# Designing a minibinder against a Thalassovita chemoreceptor zinc-binding domain-containing protein

The target was a chemoreceptor zinc-binding domain-containing protein from Thalassovita.

Target sequence: MNTQDMRDELNDALGRHAAWKLRLREAAIAGETDLPVDMIKREDCCKFGKWLQGLPAETRNSPEAQAVHELHANFHLIAGGVAAQIASGQTEGALAALNGQVYKNSTDSLARAVTRWRMSLT

Starting minibinder: SIKTVKVSVGPIRVEFVVDPSDGEDFILIVENEKTGEVRMLDSDNFESAIRQMKEEVPDLFNVEELEEIIKQLKEKLDLDDDDLE

Structure prediction before any mutation:
């Protein structure tokens, strides 16, 4: 496994997952009802999730990788919940959830785990 | 179309995530690679984001690092105090 390739993917993951808040907010304001909620809920449908699943077992079994996997899956469940609110027309509830502590904790926890993992690869 | 701008100064990495067609909402991701500290900050303008960064993560960087971060962000966003009218 190329360590620099892993650091690059971990660096890219933070911005991609931060961008979900902007996408979901835009969808909520637009009243978009045709969101792929089931795909958003799944951690294995995004680029980072597919990359995680493709790692060798010794890498995936590290405490740092396990923490990222768990927190990444949790983030997608929460983001998918917001997407479900948007798809059902619950615009105000979705915007409140995006600005709420549960969403913030999920992104902050994932970011800390990703950063910790990237630093462990020095 | 959402865009990301990344800068680093010493152990500090900053990523600015924005939709430039909207211009109102963005996310600032601030990391210290030496300590492992990271925060994601929401804001609706650049000045607010910088103030929030100073208030929420004051131990993350020093004054020189912050000034260089601001300079590099402005360069990558093609911003200048005098050039943005």
């Amino acid at each position: 496994m190329n360590t620099q390739d892993m650091r690059d993917e971990l660096n890219d993951a933070l911005g991609r997952h931060a961008a979900w808040k902007l996408r979901l907010r835009e969808a909520a304001i637009a009243g978009e009802t045709d969101l792929p909620v089931d795909m958003i809920k799944r951690e294995d449908c995004c680029k980072f999730g597919k990359w995680l699943q493709g790692l060798p077992a010794e890498t995936r079994n590290s405490p740092e990788a396990q923490a990222v996997h768990e927190l990444h899956a949790n983030f997608h469940l929460i983001a998918g919940g917001v997407a479900a609110q948007i798809a059902s027309g619950q615009t105000e509830g979705a915007l409140a959830a995006l600005n709420g502590q549960v969403y913030k904790n999920s992104t902050d926890s994932l970011a800390r785990a990703v950063t910790r993992w990237r630093m462990s690869l020095t | 179309s959402i865009k990301t701008v990344k800068v680093s100064v010493g152990p500090i990495r900053v990523e600015f995530v924005v939709d430039p067609s909207d211009g109102e909402d963005f996310i600032l991701i601030v990391e210290n690679e030496k300590t492992g500290e990271v925060r994601m900050l929401d804001s609706d303008n650049f000045e607010s984001a910088i103030r929030q960064m100073k208030e929420e993560v004051p131990d993350l960087f020093n004054v020189e690092e912050l000034e260089e971060i601001i300079k590099q962000l402005k360069e990558k966003l093609d911003l200048d105090d005098d050039d943005l009218e």

All structures and binding outcomes here were computed, and none came from an experiment.

## Trial 1: K6G, E15A, K34M

The binder took K to G at position 6, E to A at 15 and K to M at 34. K6 had formed a salt bridge with target D12, while the other two only grazed the target. Our model estimated that the substitutions diminished binding. Neither G6 nor A15 held a contact, and losing the salt bridge probably contributed.

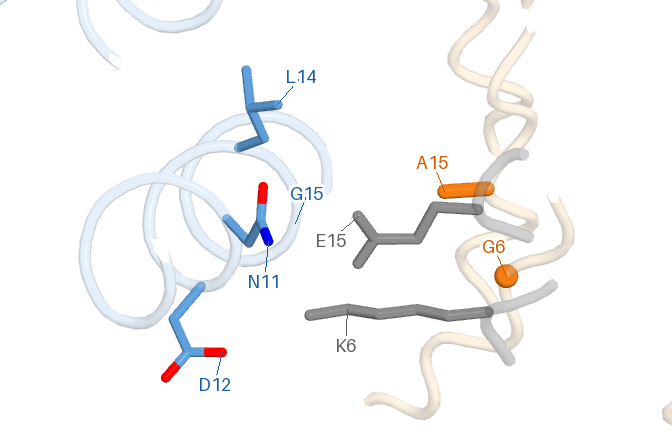
K6G and E15A by target N11, D12, L14 and G15, with old side chains gray, new ones orange and target residues blue. Only one of the repeated predictions is pictured each time, with dashes for its possible hydrogen bonds; the text counts only contacts that most of the models share.

## Trial 2: N32E, G36P

Next came N to E at position 32, which had no lasting contact, and G to P at 36, which brushed target T115 and M119. Predicted binding worsened sharply. No reliable complex emerged, though I suspect proline's constrained backbone suited strand 4 poorly.

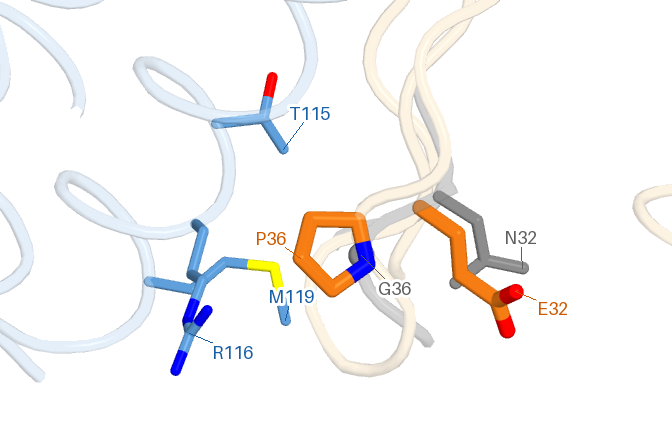
G36P and N32E overlaid on the incumbent's pose, near target T115, R116 and M119.

## Trial 3: I29Y, E37D, M40Q

This trial combined I to Y at position 29, E to D at 37 and M to Q at 40. I29 had rested on target L14 and A18, M40 on target A18 and T107, and E37 on nothing consistently. The modelled grip was far looser. The binder could not be placed with confidence; tyrosine may have been too bulky, but its effect was not isolated.

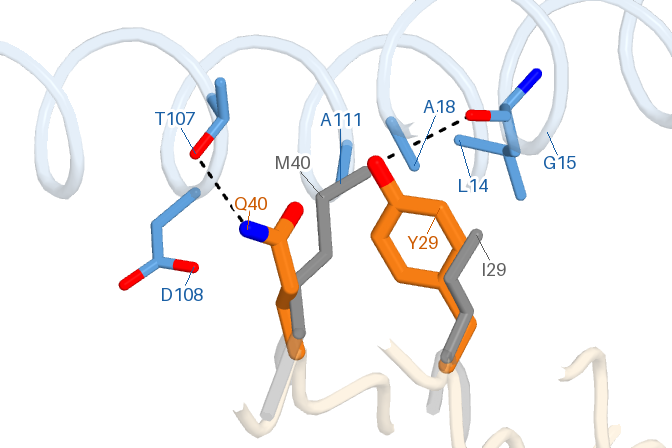
I29Y and M40Q facing target L14, A18 and T107.

## Trial 4: E37Q, V38Y

Strand 4 received E to Q at position 37 and V to Y at 38. Only V38 had engaged the target, at A111 and R112. The model estimated a large loss of binding. The pose became uncertain, perhaps because an aromatic ring could not fit where valine met the helix.

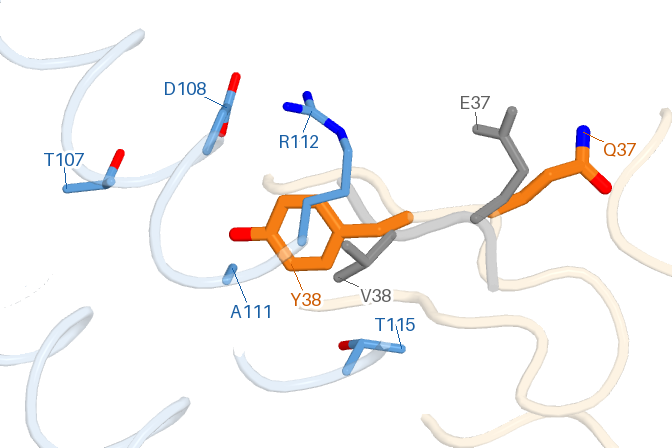
V38Y and E37Q near target A111, R112 and T115.

## Trial 5: V17S, D25T

The substitutions were V to S at position 17 and D to T at 25. V17 had covered target A19, while D25 lay against target L22 and paired with R25. Computed binding fell steeply. No dependable pose remained, plausibly because a hydrophobic contact and a charge pair were removed together.

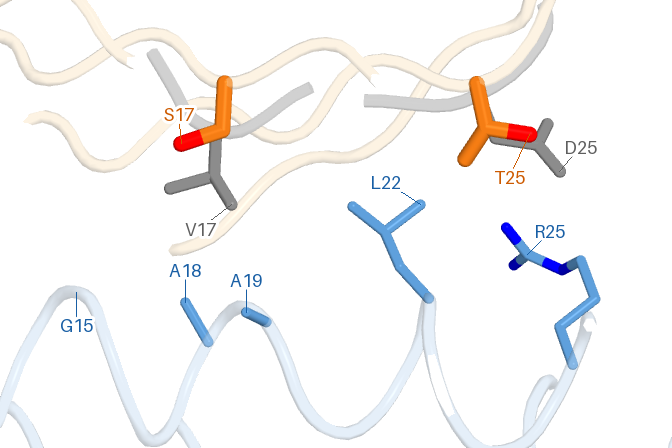
D25T and V17S beside target A19, L22 and R25.

## Trial 6: D25W, I29F

D to W at position 25 replaced the partner of target R25, and I to F at 29 altered the contact with target L14 and A18. The predicted hold was much weaker. Without a trustworthy complex, I could only guess that the rings crowded the helix or that the acid was missed.

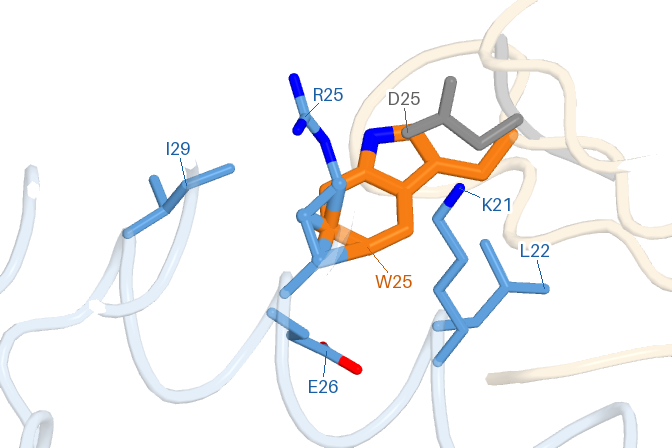
D25W among the target's K21, L22, R25 and E26.

## Trial 7: R13D, E33F, G36I

This variant carried R to D at position 13, E to F at 33 and G to I at 36. Target R118 had been near the like-charged binder R13 and bridged to E33; G36 skimmed target T115 and M119. Our model estimated greatly diminished binding. It found no convincing pose, so any relief of repulsion was presumably outweighed by the lost bridge or added bulk.

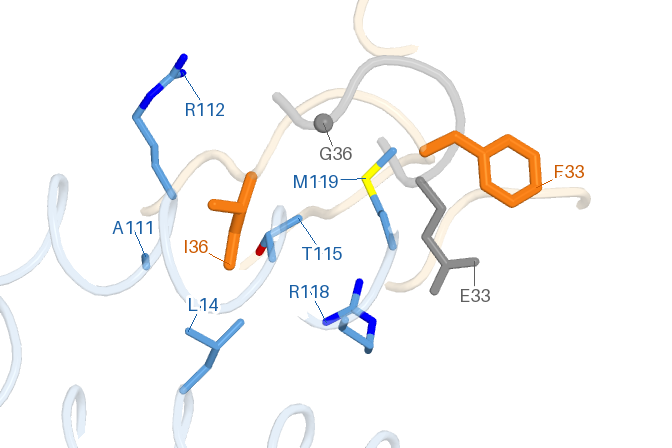
G36I and E33F overlaid on the incumbent's pose, near target T115, R118 and M119.

## Trial 8: E15N, M40Q

E to N at position 15 accompanied M to Q at 40. E15 had grazed target N11, L14 and G15, and M40 had leaned on target A18 and T107. Predicted binding improved greatly, and this variant replaced the starting design as the incumbent.

N15 hydrogen-bonded to target N11, as binder K6 now did too, and Q40 bonded to both the side chain and backbone of target T107. Amides can donate and accept hydrogen bonds, which probably suited these polar patches, though the credit could not be divided. Q40's presence here also pointed to the other substitutions as the trouble in trial 3.

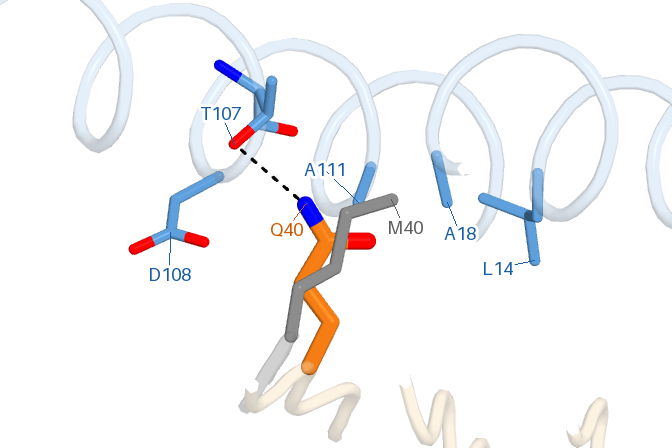
M40Q beside target A18, T107, D108 and A111.

## Trial 9: I27L, R51E, L79N

The new incumbent received I to L at position 27, R to E at 51 and L to N at 79. I27 had nestled against target A18, K21 and L22; the others sat in binder helices off the interface. The modelled grip was far looser. L27 kept the same partners, but hydrogen bonds to target N11 and T107 disappeared elsewhere. Local contacts did not explain this, and the helix substitutions may have disturbed the fold.

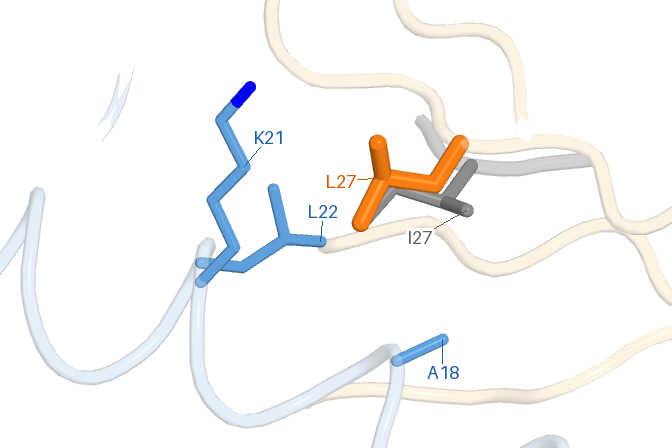
I27L against target A18, K21 and L22.

## Trial 10: I2Y, N15H, I27E

Here the substitutions were I to Y at position 2, N to H at 15 and I to E at 27. Both isoleucines had packed around target L22, and N15 had bonded to target N11. The model estimated much weaker binding. Y2 gained a hydrogen bond to target E26 and E27 a bridge to target R25, while H15 lay on target L14. However, binder positions 6, 15 and 31 all lost their bonds to N11, which may have outweighed those gains.

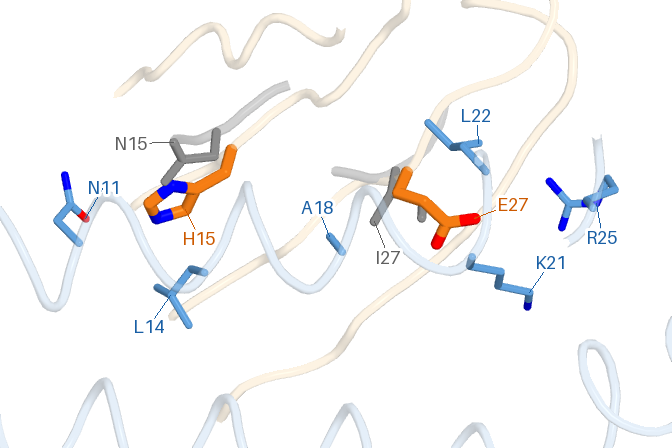
I27E and N15H with target N11, L14, L22 and R25.

## Trial 11: I27D, E33D

I to D at position 27 came with E to D at 33. I27 had spanned target A18, K21 and L22, and E33 had packed and paired with target R118. Computed binding worsened greatly. D27 reached only L22, and D33 kept the bridge without the packing, suggesting that the short acids covered too little surface.

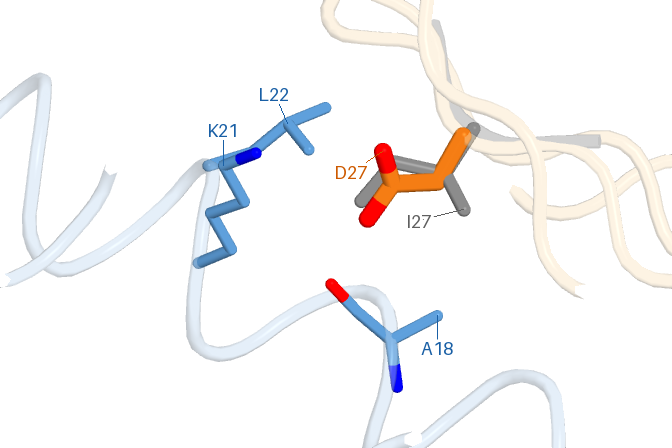
I27D opposite target A18, K21 and L22.

## Trial 12: K6G, I29V

This trial paired K to G at position 6 with I to V at 29. K6 had engaged target N11 and D12, and I29 target L14 and A18. The predicted grip slackened greatly. G6 lost both partners, V29 made only glancing contact, and binder Q40 lost its bonds to target T107. As in trial 1, removing the lysine was a likely contributor.

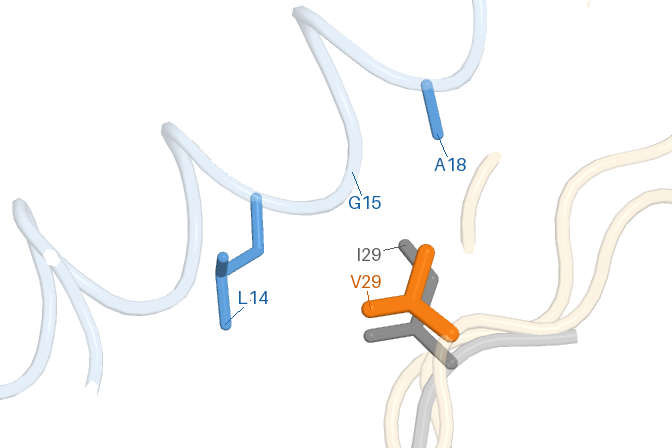
I29V over target L14, G15 and A18.

## Trial 13: D25E, I27V, E37Q

The binder took D to E at position 25, I to V at 27 and E to Q at 37. D25 had paired with target R25, I27 had covered target A18, K21 and L22, and E37 had brushed target T115. Our model estimated essentially unchanged binding, so the incumbent stayed. V27 retained only A18, but the longer E25 bridged to K21 and R25 and lay against L22, possibly compensating. Q37 remained peripheral.

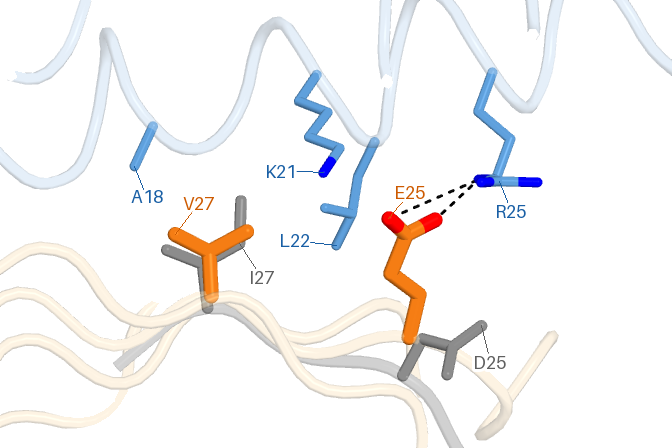
D25E and I27V around target A18, K21, L22 and R25.

## Trial 14: I2L, N15E, E31L

I to L at position 2 joined N to E at 15 and E to L at 31. I2 had touched target A19, L22 and R23. N15 and E31 had both bonded to target N11, with E31 also engaging target L14, T115 and R118. Predicted binding dropped sharply. L2 preserved its contacts, but E15 scarcely reached the target and L31 merely rested on T115. Dismantling the polar network was the likely cost.

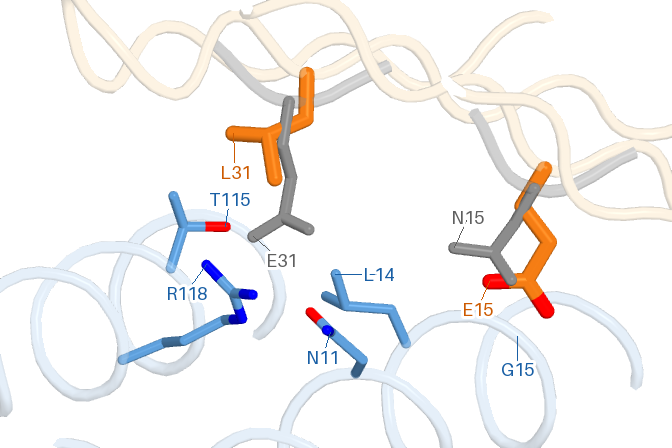
E31L and N15E near target N11, T115 and R118.

## Trial 15: I29V, D42E, E85D

The substitutions were I to V at position 29, D to E at 42 and E to D at 85. I29 had sat on target L14 and A18, D42 had bridged to target K21 and R25, and E85 had no stable partner. The modelled grip was tighter, and all three were carried forward.

V29 kept L14, E42 kept both bridges and D85 stayed clear. Elsewhere, binder N15 and E31 gained packing on target G15 and R118 respectively, while binder D25 lost its bridge. A smaller hydrophobe and a longer acid may have let the sheet settle better, but the contacts singled out no cause.

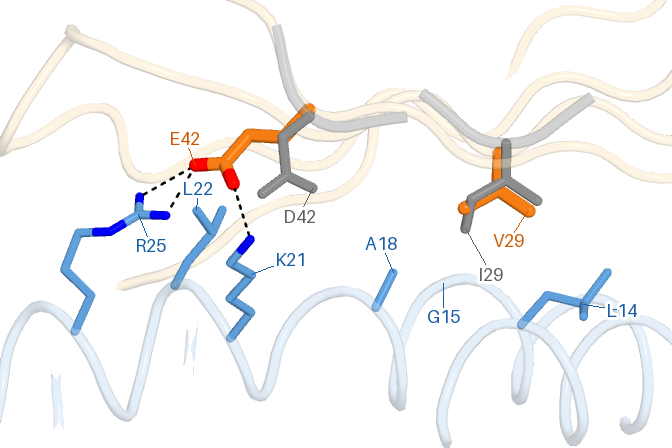
D42E and I29V with target L14, A18, K21 and R25.

## Trial 16: E24H, G36P

E to H at position 24 changed a loop residue with no regular contact, and G to P at 36 one that skimmed target T115 and M119. The model estimated a large decline in binding. Neither new residue gained a partner, while binder E31 lost packing on target T115 and R118, and E33 its bridge to target R7. Proline may have distorted the neighboring turn.

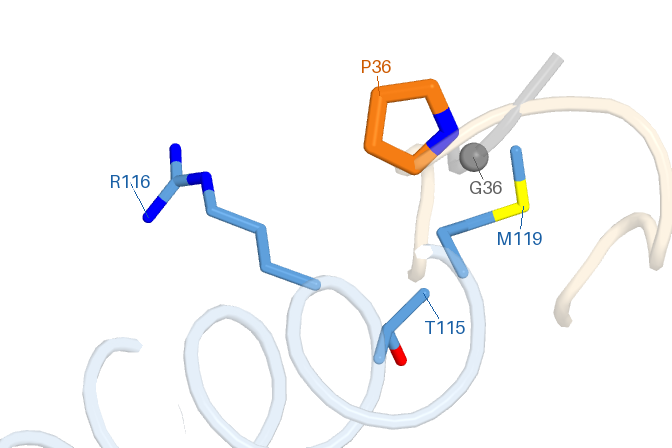
G36P beside target T115, R116 and M119.

## Trial 17: K6Q, E24H, G36P

E to H at position 24 and G to P at 36 returned with K to Q at 6, whose lysine had engaged target N11 and D12. Computed binding was far worse than the incumbent's. Q6 hydrogen-bonded to both partners but lacked the charge. Binder E31 lost its hold on target T115 and E33 its bridge to target R7, again casting suspicion on the nearby proline.

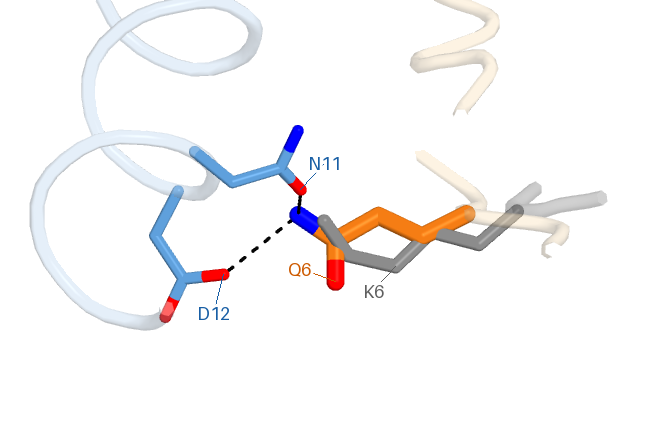
K6Q facing target N11 and D12.

## Trial 18: E37L, V38K, Q40F

Strand 4 took E to L at position 37, V to K at 38 and Q to F at 40. E37 had grazed target T115, V38 had packed against target A111, R112 and T115, and Q40 had bonded to target T107 and D108. The predicted grip was much looser. No credible pose emerged; phenylalanine could not supply glutamine's hydrogen bonds, and lysine may have been repelled by R112.

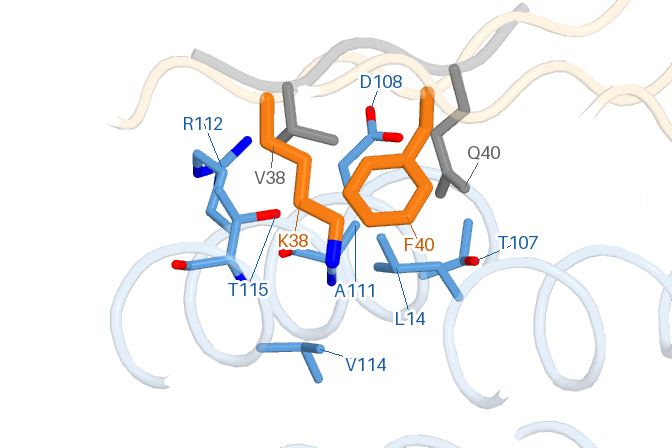
Q40F and V38K overlaid on the incumbent's pose, near target T107, D108, A111 and R112.

## The final design and what the target wanted

The best design came from trial 15 and was predicted to bind far better than the start, with a confidently modelled interface. It carried E to N at position 15, I to V at 29, M to Q at 40, D to E at 42 and E to D at 85.

Final sequence: SIKTVKVSVGPIRVNFVVDPSDGEDFILVVENEKTGEVRQLESDNFESAIRQMKEEVPDLFNVEELEEIIKQLKEKLDLDDDDLD

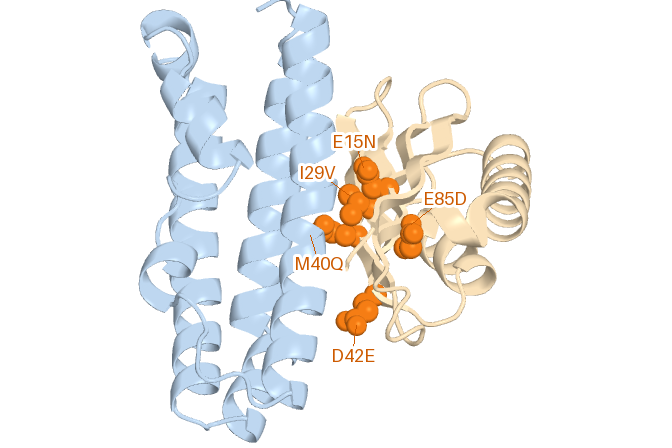
The final complex, with the target pale blue, the binder pale orange and side chains that differ from the start as orange spheres.

The predictions favored a sheet laying modest aliphatic side chains against the target's helices: binder V17 on G15 and A19, I27 on A18, K21 and L22, V29 on L14, and V38 on A111, R112 and T115. Binder I2 added loop packing on target L22 and R23.

Around that core, they favored matched polar partners. These were amides at binder positions 15 and 40 for target N11 and T107, lysine at 6 for target N11 and D12, glutamates at 31 and 33 around target T115 and R118, and an acid at 42 for target K21 and R25.

They disfavored variants with aromatics at binder positions 29, 38 or 40, acids at 27, proline at 36, or the loss of K6 or E31. Since every trial combined substitutions, these single-position preferences remained inferences.